The binder covered a mostly β-strand surface of PurS, a subunit of phosphoribosylformylglycinamidine synthase from Actinomycetota, along with neighbouring loops and part of a helix. It was a nanobody, numbered here sequentially along its chain rather than by an antibody scheme. All structures and binding effects were computed, not measured, and may be mistaken.

Target sequence: MRVVVSITRKDGLSDPEGATTAKALRQLGYPVGEVHFGRTITLEVDAADAAAARAAATDMCTRLLANPVIEDFTVFVSEGEAVR

Starting nanobody: QVQLVESGGGLVQTGGSLRLSCAASGRTFSIKSIGWFRQAPGKEREFVSSIILKIGQTFYANSVKGRFTISRDNAKNTVYLQMNSLKAEDTAVYYCAAIVPRNYVLDVEEDYAYWGQGTQVTVSS

The first round combined V105W and D107Y in CDR3, and the variant was predicted to bind worse than the starting design. The binder's Val105 had packed against target Arg54, while its Asp107 formed a salt bridge with that arginine and touched target Phe76. No reliable pose emerged. Two large rings may have crowded this spot, but their effects could not be separated.

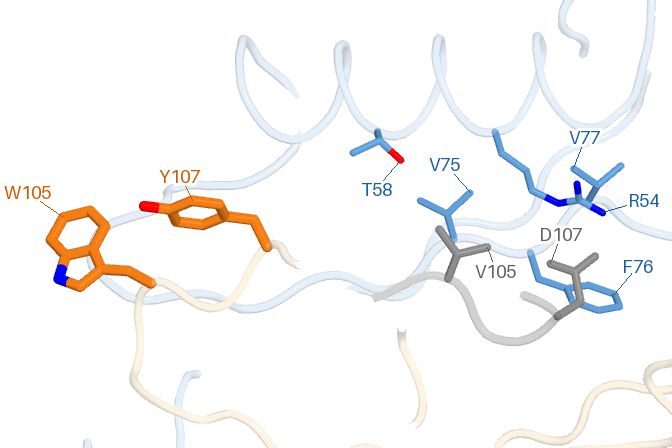
V105W and D107Y overlaid on the earlier pose near target Arg54 and Phe76, with old side chains gray, new ones orange and target residues blue. In every panel, a dashed line is a polar contact in that particular model; the text goes by what most predictions agree on, which may be fewer bonds.

Pairing K54L with D107M also gave a design predicted to bind worse. The binder's Lys54, in CDR2, had formed a salt bridge with target Asp11, hydrogen-bonded to the Arg9 backbone and rested on His36. Leucine and methionine could supply neither original salt bridge, perhaps explaining why the complex became uncertain.

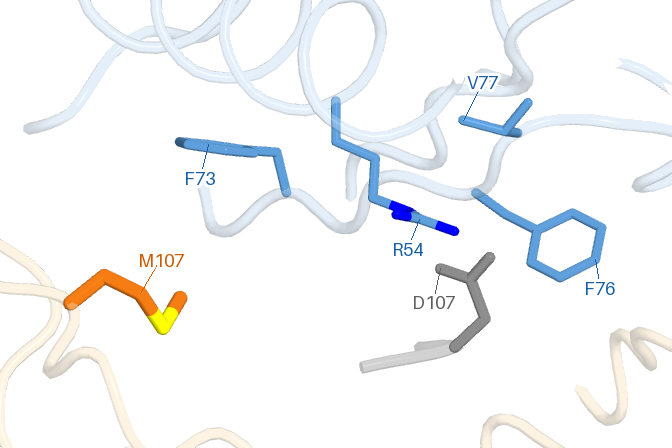
D107M overlaid on the earlier pose, near target Arg54 and Phe76.

Next came K54R with N103I, again predicted to bind worse, and without a dependable pose. Arginine kept the lysine's charge but changed its shape. Isoleucine removed the amide of CDR3's Asn103, a residue that had packed on target Phe73 and hydrogen-bonded to its backbone. Either change could have been responsible.

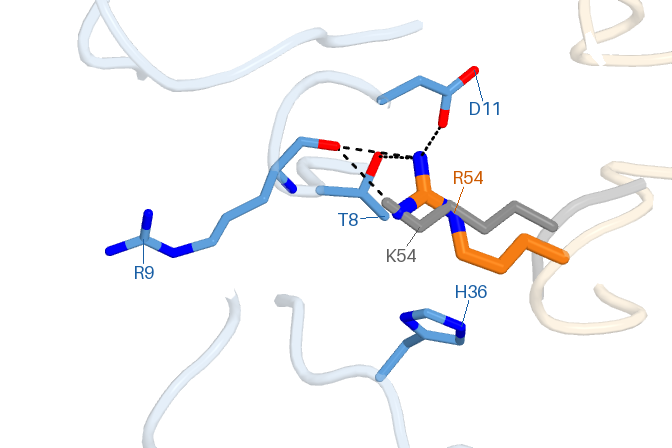
K54R beside target Arg9, Asp11 and His36.

With N103I and V108T together, the nanobody was predicted to bind worse and could not be placed reliably. Its Val108 had leaned on target Arg54, and threonine is similar in size, so suspicion fell on the recurring change at 103.

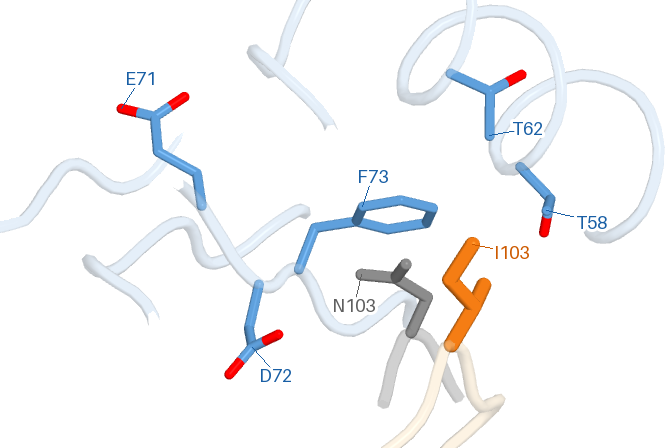
N103I near target Glu71, Asp72 and Phe73.

N103V alone was predicted to bind worse, also leaving the pose unresolved. This isolated position 103. A valine side chain cannot hydrogen-bond, and it probably suited the exposed backbone of target Phe73 less well than a polar one.

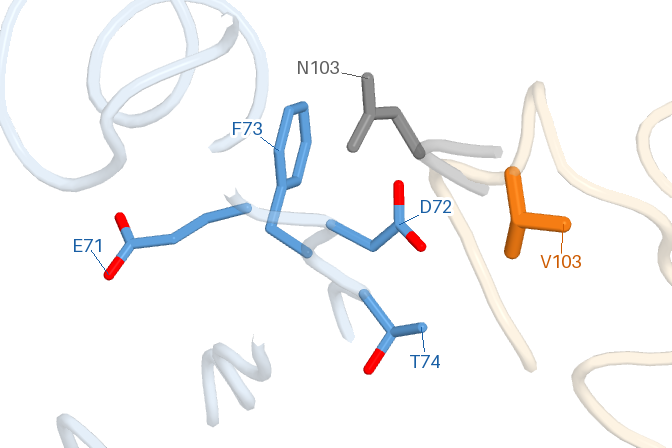
N103V beside target Asp72, Phe73 and Thr74.

The CDR2 substitution F59L produced a variant predicted to bind worse. The binder's Phe59 had packed against target Val4 and Phe76, and with leucine no trustworthy complex emerged. Greasiness alone seemed insufficient here, where a broad, flat ring could span both residues.

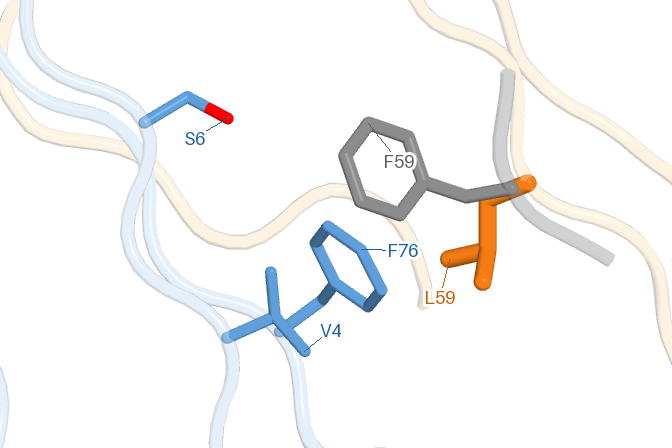
F59L next to target Val4, Ser6 and Phe76.

V105T with V108Q was predicted to bind about as well as the starting design, still the best design so far, and was not kept. Both new residues packed on target Arg54, as the valines had. This exposed contact apparently accepted polar side chains too.

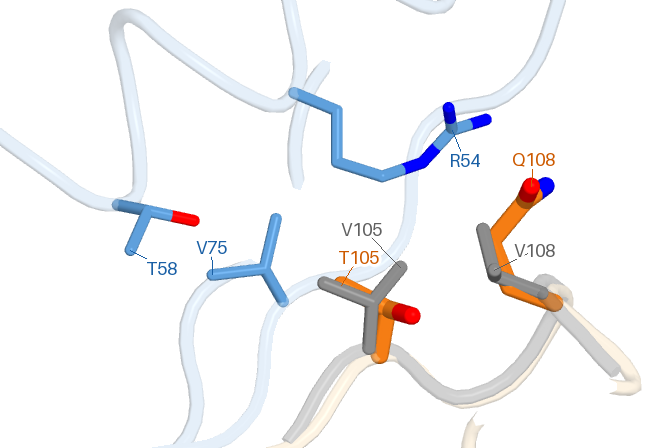
V105T and V108Q around target Arg54, Thr58 and Val75.

In round eight, R102H was predicted to bind far better and became the best design so far. The binder's Arg102, in CDR3, had packed on target Asp72 but placed a positive charge close to target Lys10. The mostly neutral histidine kept the packing and added a hydrogen bond to Asp72, although binder Lys54 lost touch with His36. Relief of the repulsion was a likely reason for the gain.

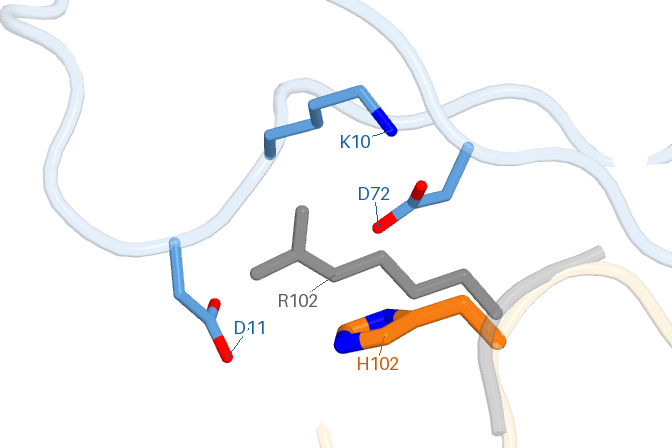
R102H among target Lys10, Asp11 and Asp72.

On that new background, V108P left predicted binding essentially unchanged and was dropped. Proline packed on target Arg54 just as valine had. The binder's Asp107 gained packing and a backbone hydrogen bond with target Val77, a reminder that added contacts need not bring a benefit.

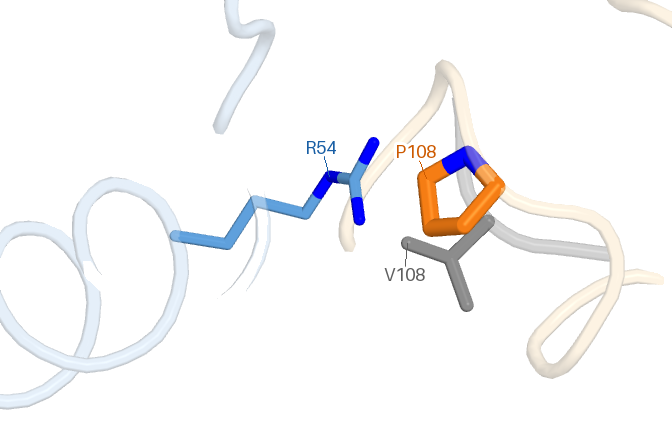
V108P against target Arg54.

The combination of H102A and Y104H was predicted to bind better, and both were carried forward. Alanine still packed on target Asp72 without the hydrogen bond, suggesting that avoiding positive charge at 102 mattered more than that bond. The binder's His104, like the tyrosine, packed on target Thr74 and paired backbone to backbone with Phe73 and Val75. These contacts did not explain the gain or assign it to either substitution.

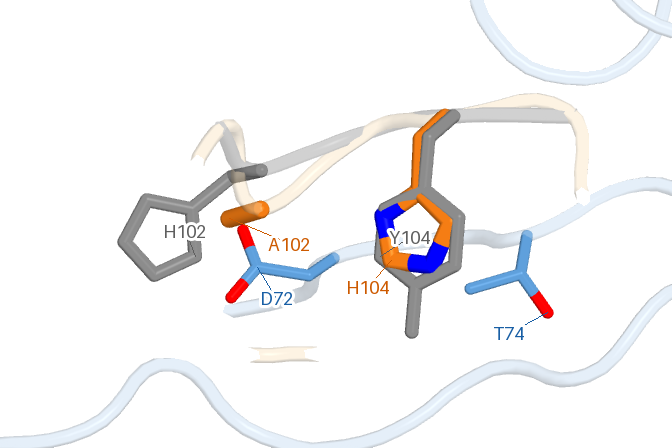
H102A and Y104H beside target Asp72 and Thr74.

A102D plus N103R was predicted to bind much like the best design so far and was set aside. Neither new residue touched the target steadily, and binder His104 lost its hold on Phe73 and Thr74. Meanwhile, binder Lys32 moved its salt bridge from target Asp11 to Asp72 and hydrogen-bonded to the Phe73 backbone. That rearrangement may have compensated for losing Asn103.

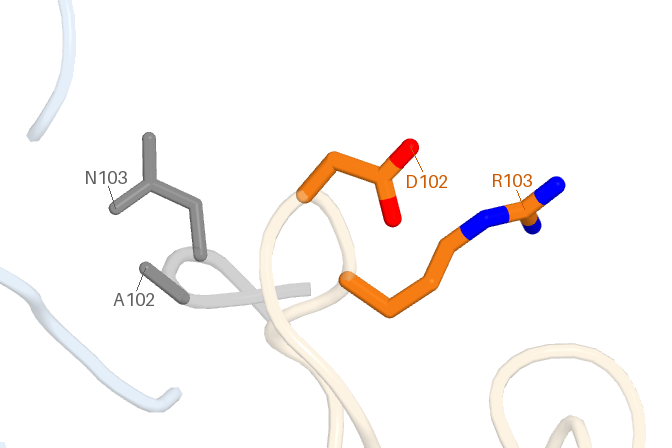
A102D and N103R, with the old binder overlaid on the new pose and no target residue close enough to draw.

Changing CDR1 with K32T made no appreciable difference to predicted binding, so lysine stayed. Threonine lost the salt bridge to target Asp11 and found no lasting contact. That ion pair seemed dispensable, perhaps because binder Lys54 also paired with Asp11.

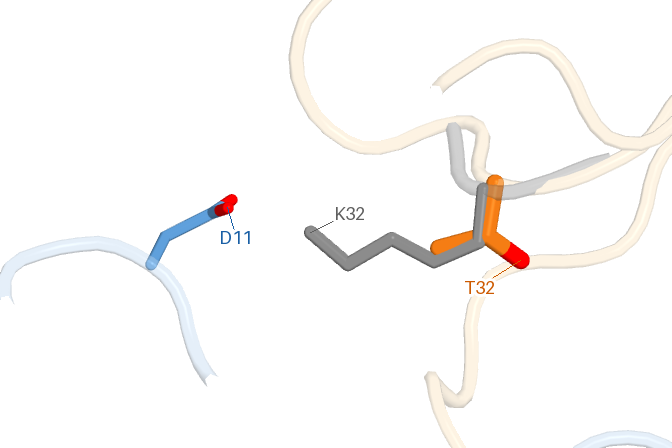
K32T near target Asp11.

P101R and L106I together were predicted to bind better, and joined the best design so far. Neither proline nor arginine at 101 contacted the target consistently. Isoleucine retained leucine's packing on target Thr74 and Phe76 and its backbone pairing with Val75. Elsewhere, binder Lys54 regained His36, His104 hydrogen-bonded to Thr74, and Asp107 bonded to the Val77 backbone. Strand-favoring isoleucine or the removal of proline may have settled CDR3, but neither was tried alone.

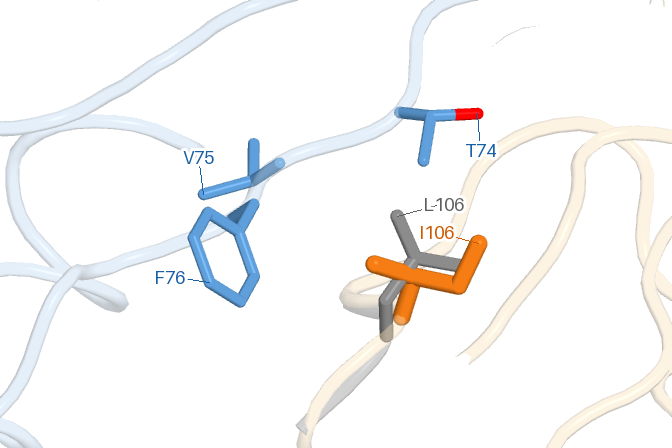
L106I against target Thr74, Val75 and Phe76.

The variant carrying N103L and D107F was predicted to bind far worse, with no credible pose. Hydrophobic side chains replaced two polar residues that had hydrogen-bonded to the target backbone at Phe73 and Val77, and the Arg54 salt bridge was no longer possible. Covering backbone groups without satisfying them is generally costly and may have been so here.

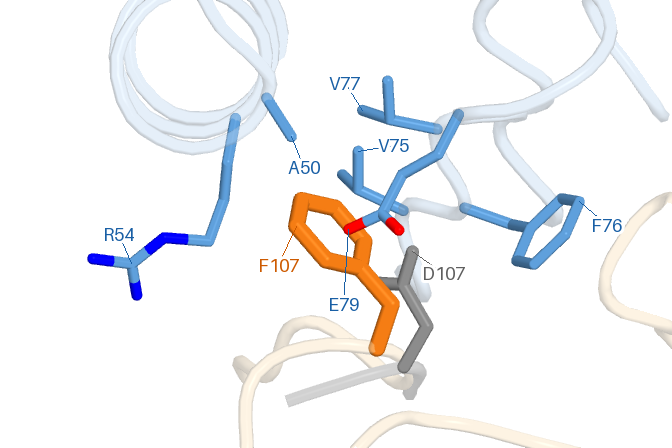
D107F near target Arg54, Phe76 and Val77.

For Q57L with V105I, predicted binding stayed about level, and neither was adopted. CDR2's Gln57 had hydrogen-bonded to target Ser6 and Thr40, which leucine only grazed. Isoleucine at 105 preserved the packing on target Arg54 and Val75. The lost bonds apparently contributed little, unless the isoleucine offset them.

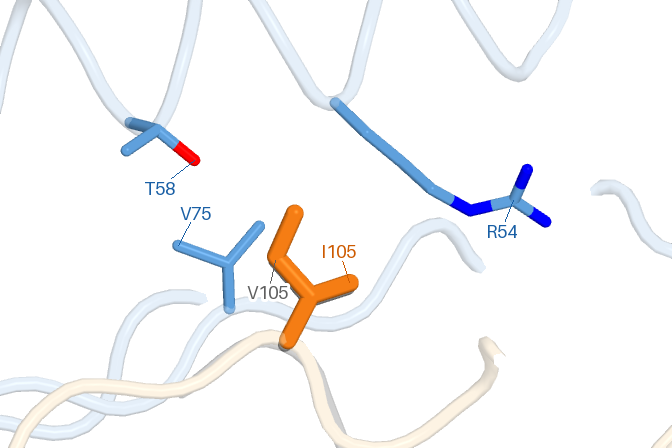
V105I beside target Arg54, Thr58 and Val75.

Q57E with D107N was likewise predicted to bind about the same and was not retained. Glutamate kept the hydrogen bond to target Ser6 but not Thr40. Asparagine lost contact with target Arg54 while keeping the Phe76 packing and the Val77 backbone bond. A small polar side chain at 107 therefore seemed more important than its charge.

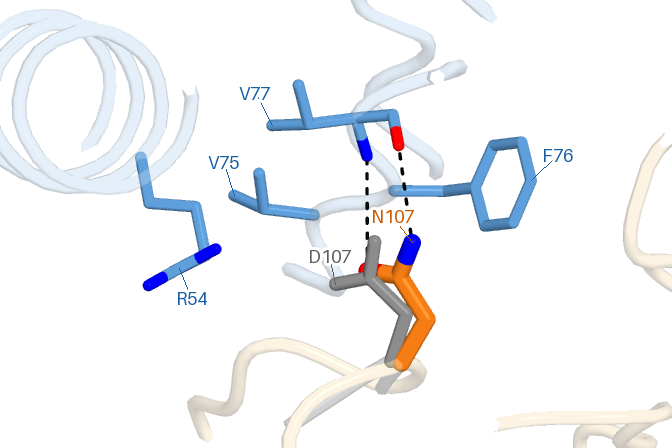
D107N near target Arg54, Phe76 and Val77.

The best design overall came from round thirteen and carried P101R, R102A, Y104H and L106I. It was predicted to bind far better than the starting design, with a confidently modelled interface.

Final nanobody: QVQLVESGGGLVQTGGSLRLSCAASGRTFSIKSIGWFRQAPGKEREFVSSIILKIGQTFYANSVKGRFTISRDNAKNTVYLQMNSLKAEDTAVYYCAAIVRANHVIDVEEDYAYWGQGTQVTVSS

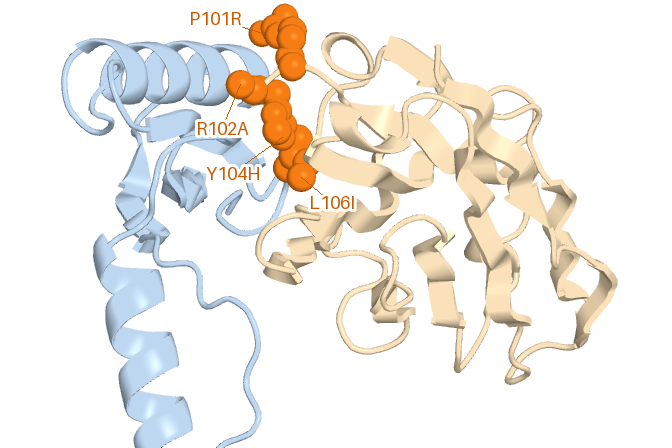
The final complex, with the target pale blue, the binder pale orange and side chains that differ from the start shown as orange spheres.

For this target, the predictions favored a CDR3 that lay along the strand from Phe73 to Val77, with binder positions 104 and 106 pairing through their backbones and packing on Thr74. Histidine and isoleucine served there, though each arrived with a partner substitution. The largest gain came from removing arginine at binder position 102, near target Lys10, where histidine or alanine fitted. The predictions also favored phenylalanine at 59 over target Val4 and Phe76, asparagine at 103, and aspartate or asparagine at 107. Lysine remained the safest choice at 54, although it was only ever replaced in pairs.

Binder positions 32, 57 and 108 were more forgiving, and 105 accepted threonine or isoleucine. The changes to avoid, by these predictions, were a positive charge at 102, leucine at 59 and aliphatic side chains at 103. On the weaker evidence of paired substitutions, so were bulky hydrophobic residues at 107 and tryptophan at 105.